Scientist: The target is ribosomal RNA small subunit methyltransferase E from Mycoplasmatota: MFRFFVEQKEDNYFILTNEILNHIKVARVQNKNFICIYEQVFYLCKLEGKKALIIEKIDANHEFKNQVILAMSVINTKRFELTIQKAAELGVSLFIPMLSQNVEQKLGNDIDKKLQRWKTIALNACEQSFRNKVMEITYPKSFNEVIEMEVKNKYIAHEKAKDFLTKSSFETNSLFLIGPEGGFSQKEIDLAQEKSFELIWLGKRILRAETAAFFVLSRINED

The starting design is a 64-residue minibinder: MIKIKIPKGYLLIKPNEELKVYDFYFEDKKGEEKLLNDIPMDTEGLTEEVLKEFAENLYKIKFN

Predicted starting complex, target first:
Amino acid sequence: MFRFFVEQKEDNYFILTNEILNHIKVARVQNKNFICIYEQVFYLCKLEGKKALIIEKIDANHEFKNQVILAMSVINTKRFELTIQKAAELGVSLFIPMLSQNVEQKLGNDIDKKLQRWKTIALNACEQSFRNKVMEITYPKSFNEVIEMEVKNKYIAHEKAKDFLTKSSFETNSLFLIGPEGGFSQKEIDLAQEKSFELIWLGKRILRAETAAFFVLSRINED
Amino acid sequence: MIKIKIPKGYLLIKPNEELKVYDFYFEDKKGEEKLLNDIPMDTEGLTEEVLKEFAENLYKIKFN
């Protein structure tokens, strides 16, 4: 069943954008039920003209109880986009593109264009994964800006820290820092620890940066 | 890749194997690409004709 985020409700209808109407046509759901998501609530709908008639409310919550924040160091473009898609799928509420010391991928002069691309990926992934809300993506932030954030549970993945104890699972209300291909510098690790970040060991094998993100996100307890 | 000539440039339909979607772009006469949207590759009934229609409609919506 297809799912569409909608922004306008009038009486027993949602107003559909031309983009959603185009999607309904391509997906051949003109004569089928679909889901509209309005103010984080699911509604079973059917098409009537250019509007979605509300059939019934679906009382379901697919969001974590508290925020899950991923601060992901910028990496290779295709892998970064994959990370965004899977972060949305895994329940991340806020995705922060992070500029850490060993970032090699340059964002260039077209950051607004990249941000638009990333938000499109996130929106479509949230619809596909049956989320109540769209994962938010910020403008890029520096490592130093990110470590100043006030979050209950703060973690930094350290690929080379095999001597550290690692948690088997994580609670929500959490911030996870994932480094670029070259990892975090020792100075960055020291600074994060001064800000009460807990180190996460990623196991015995060397993980690509995007895999490291999936590894930690997959261990968040459903609450 | 499918490339469709239009008056102001081209529509590009690129398979994206990493994300498992088709990406839809408008390429202007200067060669600059703007993302229009994507659609999952496993969407039912995606023929080349359907993909082309989707691309044309995305362009009209965004630029008309």
């Amino acid at each position: 069943m297809f799912r569409f985020f909608v922004e306008q409700k009038e009486d027993n209808y949602f107003i559909l954008t031309n983009e959603i109407l185009n999607h309904i046509k391509v997906a051949r759901v003109q004569n089928k039920n679909f889901i509209c998501i309005y103010e984080q609530v699911f509604y079973l709908c059917k098409l009537e003209g250019k509007k979605a008639l509300i059939i019934e409310k679906i009382d379901a919550n697919h969001e974590f109880k508290n925020q899950v924040i991923l601060a992901m160091s910028v990496i290779n473009t295709k892998r970064f986009e994959l990370t965004i898609q899977k972060a949305a799928e895994l329940g991340v509420s806020l995705f922060i593109p992070m500029l850490s010391q060993n970032v090699e991928q340059k964002l260039g002069n077209d950051i607004d264009k990249k941000l638009q691309r990333w938000k499109t990926i996130a929106l479509n992934a949230c619809e596909q994964s049956f989320r109540n809300k769209v994962m938010e993506i910020t403008y890029p932030k520096s490592f130093n800006e990110v470590i100043e954030m006030e979050v209950k549970n703060k973690y930094i993945a350290h690929e080379k820290a095999k001597d550290f104890l690692t948690k088997s699972s994580f609670e929500t209300n959490s911030l996870f820092l994932i480094g670029p291909e070259g990892g975090f510098s020792q100075k960055e690790i020291d600074l994060a620890q001064e800000k009460s970040f807990e180190l996460i060991w990623l196991g015995k094998r060397i993980l690509r940066a995007e895999t490291a993100a999936f590894f930690v996100l997959s261990r968040i307890n459903e609450d | 890749m499918i490339k469709i000539k239009i008056p102001k440039g081209y529509l590009l339909i690129k398979p994206n194997e990493e994300l498992k979607v088709y990406d839809f772009y408008f390429e202007d006469k200067k060669g600059e690409e703007k993302l229009l949207n994507d659609i999952p590759m496993d969407t039912e009934g995606l023929t080349e004709e359907v993909l082309k229609e989707f691309a044309e409609n995305l362009y009209k919506i965004k630029f008309n």

Where do they meet?

Colleague: Mostly on target helices. The binder's helix faces the target's Asn18 to Val26, its fourth strand runs along the target's Lys113 to Asn124, and a loop carrying its Glu18 and Leu19 reaches the target's Lys78 to Gln85. All structures and effects here are a model's predictions, plausible but unverified by measurement. Each step is compared with the baseline, the best design so far.

Scientist: What does N37S do, on the fourth strand?

Colleague: It is expected to hurt. The binder's Asn37 hydrogen-bonds to the target's Glu19 and Asn124, whereas the shorter serine reaches only Glu19. Losing that bridge may outweigh the gains elsewhere, which include a salt bridge from the binder's Lys62 to the target's Glu19.

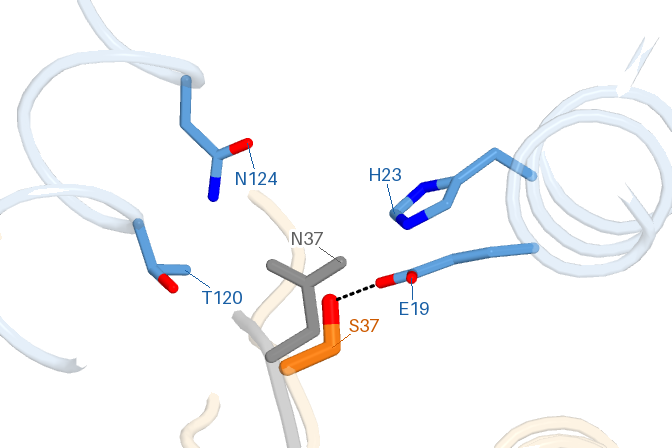
N37S near the target's Glu19, His23, Thr120 and Asn124, with the old side chain gray, the new one orange and target residues blue. The close-ups each come from a single predicted structure, whose polar contacts are dashed; the text goes by what most predictions agree on, which may be fewer bonds.

Scientist: And N37D/F54G, which also changes the helix?

Colleague: That ranks lower. The binder's Asp37 keeps the hydrogen bond to the target's Asn124 but trades Glu19 for His23. Glycine removes the Phe54 ring that covers the target's Asn22, His23 and Val26, leaving a backbone hydrogen bond to Asn22. The missing ring is a plausible cause, though the substitutions aren't separated.

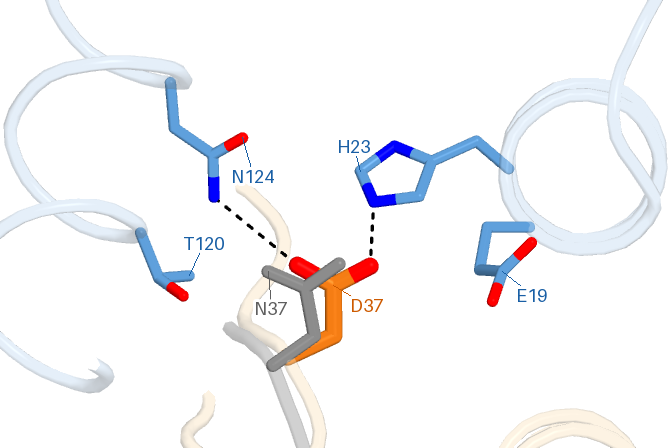
N37D beside the target's Glu19, His23, Thr120 and Asn124.

Scientist: What about D38V, on the fourth strand?

Colleague: It ranks about level, so the starting design stays. The binder's Asp38 hydrogen-bonds to the target's Asn124. Valine does so through its backbone and adds packing against the target's Thr120, but the binder's Asn37 loses its own bond to Asn124. Gain and loss may cancel.

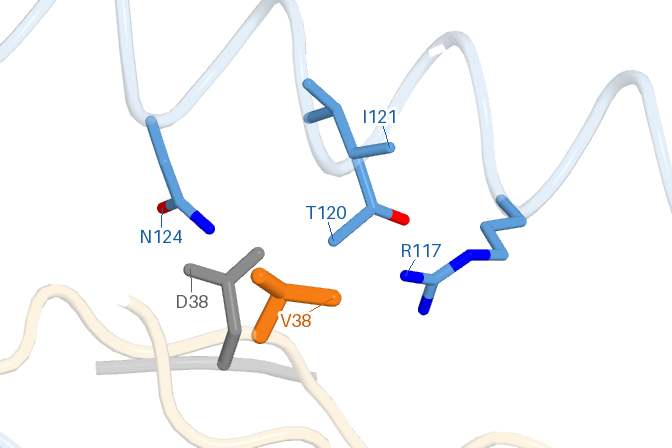
D38V with the target's Arg117, Thr120, Ile121 and Asn124.

Scientist: How does E33H/F54R fare, on strand and helix?

Colleague: It is far inferior by the score. In the baseline, the binder's Glu33 makes a backbone hydrogen bond to the target's Lys113, but the variant can't be placed reliably, so its contacts are unknown. Arginine may be a poor replacement for a ring lying against the target's Val26, though His33 could share the blame.

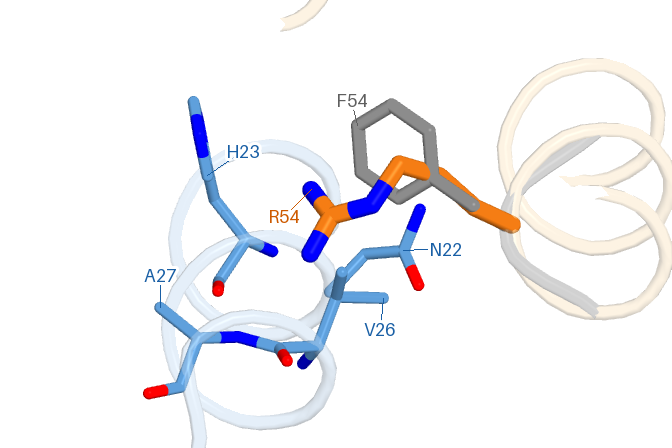
F54R, with the variant laid onto the earlier design's pose, near the target's Asn22, His23, Val26 and Ala27.

Scientist: And E18Y/N57Y, in the loop and helix?

Colleague: The pair is expected to reduce affinity sharply. The binder's Glu18 rests against the target's Lys78, and its Asn57 both touches and hydrogen-bonds to the target's Asn22. With the tyrosines, the model finds no trustworthy arrangement. A bulky ring might disrupt the asparagine pairing, but neither substitution is tested alone.

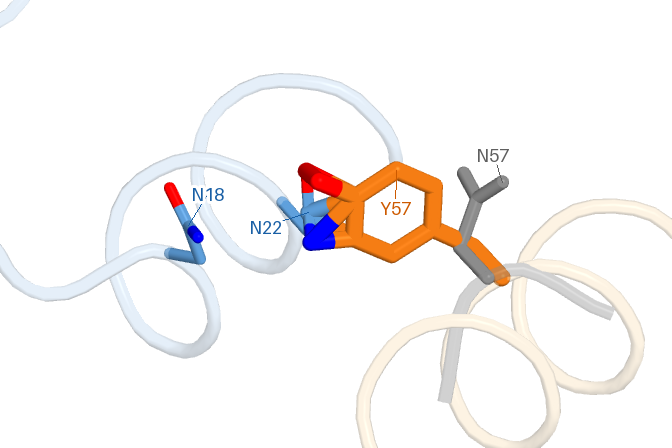
N57Y beside the target's Asn18 and Asn22.

Scientist: What happens with L35F/N37S/I39L, all on the fourth strand?

Colleague: This is expected to help, and it becomes the baseline. The binder's Phe35 lies against the target's Arg117 and Thr120, as leucine did, but offers a broader, flatter face. Leu39 settles against the target's Val26, which isoleucine only grazed. Ser37 again bonds only to the target's Glu19. Since N37S alone ranks lower, the benefit probably comes from one or both hydrophobic substitutions, or from the combination.

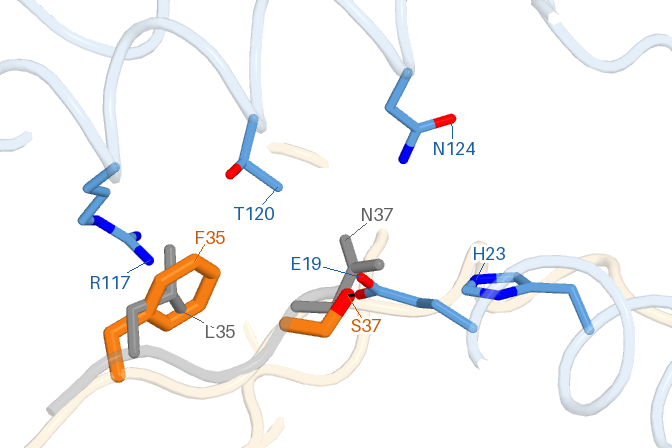
L35F and N37S with the target's Glu19, His23, Arg117, Thr120 and Asn124.

Scientist: From there, what about F35W/L39G/G45E, reaching into the loop after that strand?

Colleague: It ranks much lower. The binder's Trp35 keeps the contacts with the target's Arg117 and Thr120, but Gly39 has no side chain to cover the target's Val26. Glu45 finds no stable partner, where glycine brushed the target's Arg28. Lost packing and a more flexible strand could explain the drop, without excluding the other substitutions.

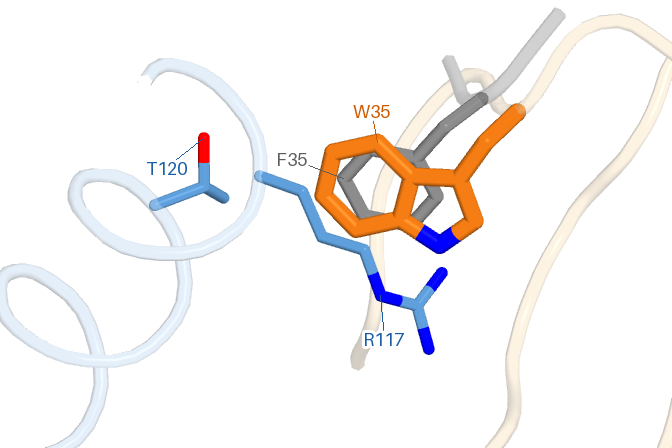
F35W next to the target's Arg117 and Thr120.

Scientist: What does L58Y do in the helix?

Colleague: It is expected to hurt badly. The binder's Leu58 only skims the target's Glu19 and Asn22, and tyrosine skims just Glu19. Yet other binder residues lose their hold: Leu39 on the target's Val26, Glu53 on Lys25, and the Phe54 backbone on Asn22. The larger ring may shift the helix, at a cost that new contacts elsewhere don't repay.

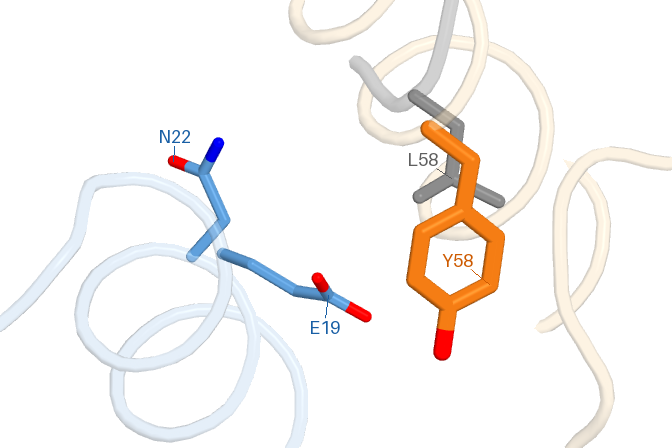
L58Y near the target's Glu19 and Asn22.

Scientist: And D38V on the present baseline?

Colleague: Here it is expected to enhance affinity greatly, and it is carried forward. In this background the binder's Asp38 has no hydrogen bond to the target's Asn124 and hardly meets the surface, whereas valine sits against Asn124. The binder also gains contacts from Glu18 to the target's Leu82, from Tyr25 to Arg117, and from Glu32 to Lys113.

Scientist: Why does it differ from the earlier step?

Colleague: Possibly because neither Asp38 nor Ser37 in the binder now has a bond to the target's Asn124 to lose. Valine also suits a strand and is easier to bury than a charge.

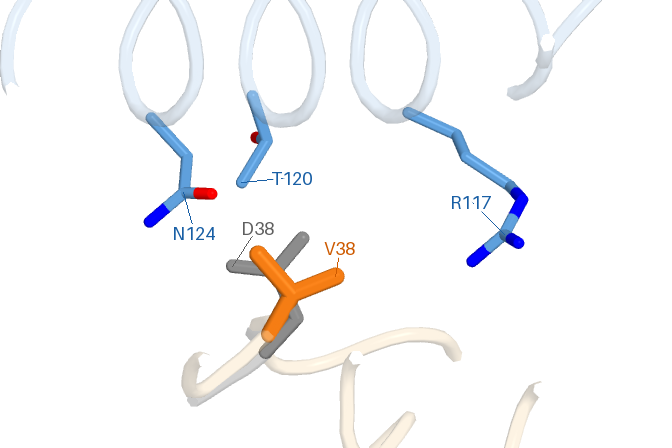
D38V with the target's Arg117, Thr120 and Asn124.

Scientist: How about E18W/T43I, both in loops?

Colleague: That is superior by the score and becomes the baseline. The binder's Glu18 has a salt bridge to the target's Arg79 and touches Leu82. Tryptophan gives up the charge pair but spreads across the target's Lys78, Arg79 and Leu82, whose side chains all offer hydrocarbon surface. Ile43 nestles against the target's Phe2, which threonine scarcely reached. Either gain in nonpolar contact could be responsible.

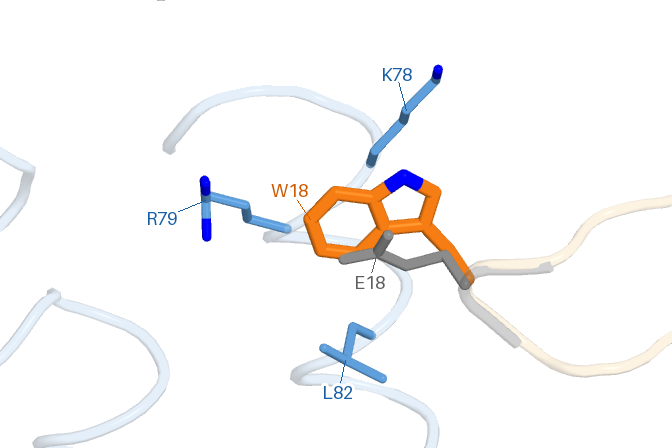
E18W against the target's Lys78, Arg79 and Leu82.

Scientist: What comes of L19F/F35T/L39M, in the loop and fourth strand?

Colleague: A large drop in predicted affinity. The binder's Leu19 fits among the target's Glu81, Leu82, Gln85 and Ile121, with a backbone hydrogen bond to Gln85. Phenylalanine keeps only Glu81 and Leu82, and neighboring Trp18 loses the target's Lys78 and Arg79. Thr35 retains the target's Arg117 but exchanges Thr120 for a backbone bond to Gln116, while Met39 still covers Val26. The ring may unseat the loop, though the smaller Thr35 could also matter.

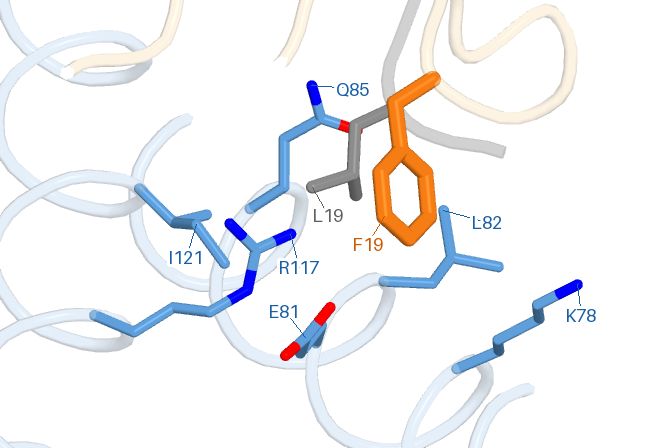
L19F among the target's Lys78, Glu81, Leu82, Gln85, Arg117 and Ile121.

Scientist: And E44Y, in the loop after the fourth strand?

Colleague: The ranking is essentially unchanged, and the baseline stays. Glutamate and tyrosine alike make only glancing contact with the target's Arg28, so this position seems to contribute little.

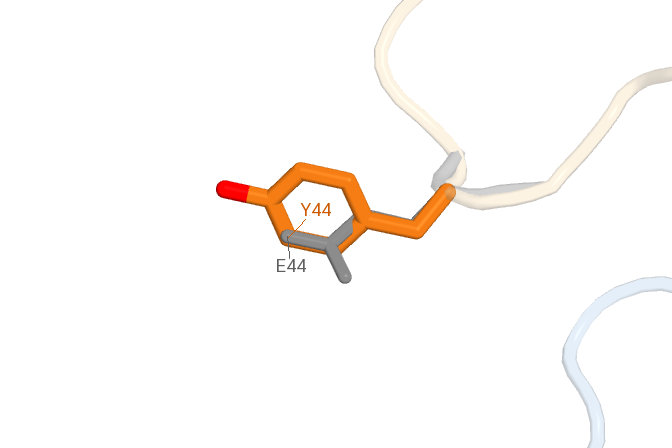
E44Y, with no target residue close enough to be drawn.

Scientist: What about E32R/S37R, on the fourth strand?

Colleague: It is inferior by the score. The binder's Glu32 forms a salt bridge with the target's Lys113, and arginine, sharing lysine's charge, finds no lasting contact. Arg37 improves on serine's faint contacts, with a salt bridge to the target's Glu19 and a hydrogen bond to His23, but the binder's Phe54 loses its contact with His23. The new bonds apparently don't cover the losses.

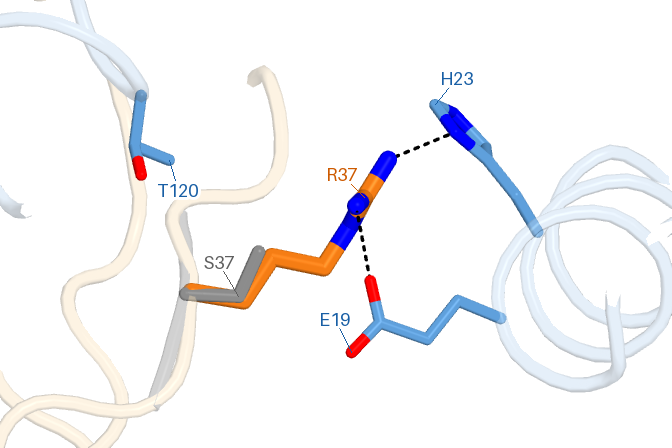
S37R near the target's Glu19, His23 and Thr120.

Scientist: What does E53Q do in the helix?

Colleague: It is expected to make little difference, and it isn't kept. The binder's Glu53 forms a salt bridge with the target's Lys25, which neutral glutamine only brushes. That bridge seems dispensable, perhaps because water competes for both charges.

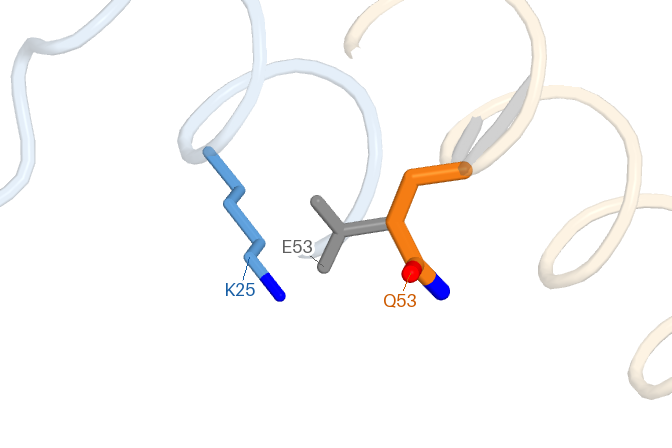
E53Q beside the target's Lys25.

Scientist: And L19Y/L39R/E44R, across two loops and the fourth strand?

Colleague: That ranks far lower, and the model can't place the binder with any certainty. The binder's Leu19 gives way to a ring, Leu39 to a charge where it met the target's Val26, and Glu44 to a positive residue near the target's Arg28. Each could be unfavorable, but there are no reliable contacts to tell them apart.

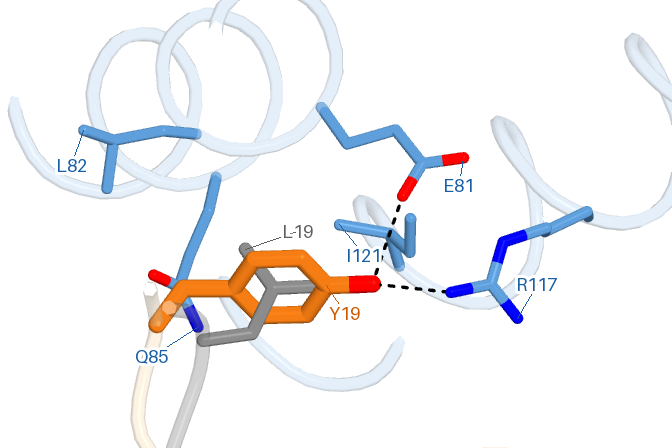
L19Y with the target's Glu81, Leu82, Gln85, Arg117 and Ile121.

Scientist: How does F54L fare in the helix?

Colleague: It is expected to reduce affinity substantially. Leucine keeps the contact with the target's Val26 but loses Asn22 and His23, including the backbone hydrogen bond to Asn22. Other binder residues move onto the target's Val26 and Glu19 without making up for it. This lone substitution suggests the ring's breadth matters, consistent with the lower ranks of the glycine and arginine variants.

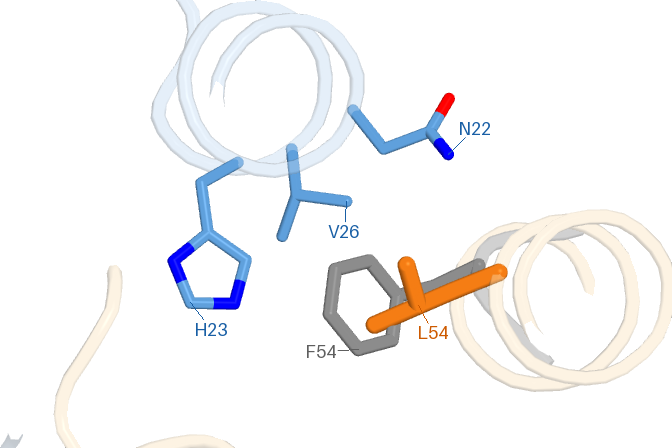
F54L against the target's Asn22, His23 and Val26.

Scientist: Which design is best overall?

Colleague: The one carrying E18W/L35F/N37S/D38V/I39L/T43I, which ranks far higher than the start and has a confidently predicted interface: MIKIKIPKGYLLIKPNEWLKVYDFYFEDKKGEEKFLSVLPMDIEGLTEEVLKEFAENLYKIKFN

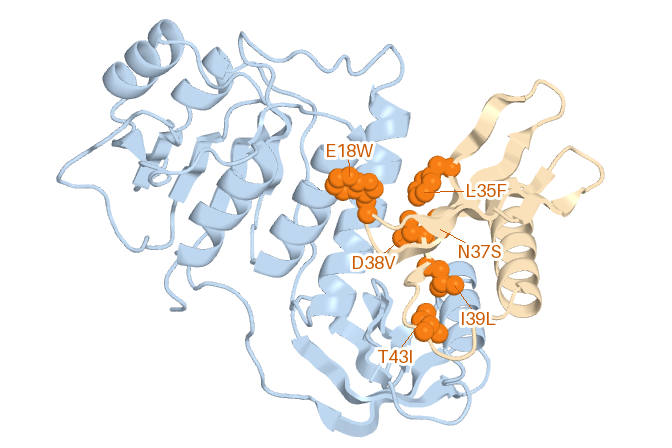
The whole final complex, with the target pale blue, the binder pale orange and side chains that differ from the start as orange spheres.

Scientist: So what does this target want from a binder?

Colleague: The predictions favor well-fitted nonpolar side chains. The clearest cases are the binder's Phe54, spanning the target's Asn22, His23 and Val26, and Val38 against Asn124, which pays off only in the remodeled strand. With support only from combined substitutions, they also favor Trp18 over the target's Lys78, Arg79 and Leu82, Leu19 between Leu82 and Ile121, Phe35 on Arg117 and Thr120, Leu39 on Val26, and Ile43 on Phe2.

Among polar contacts, the best design pairs its Asp23 with the target's Arg117, its Glu32 with Lys113, and its Asn57 with Asn22. Binder position 44 tolerates tyrosine, and position 53 glutamine. The predictions argue against replacing the binder's Phe54 with leucine or putting tyrosine at 58. More tentatively, they disfavor rings at binder positions 19 and 57, glycine or arginine at 39, and a positive charge at 32.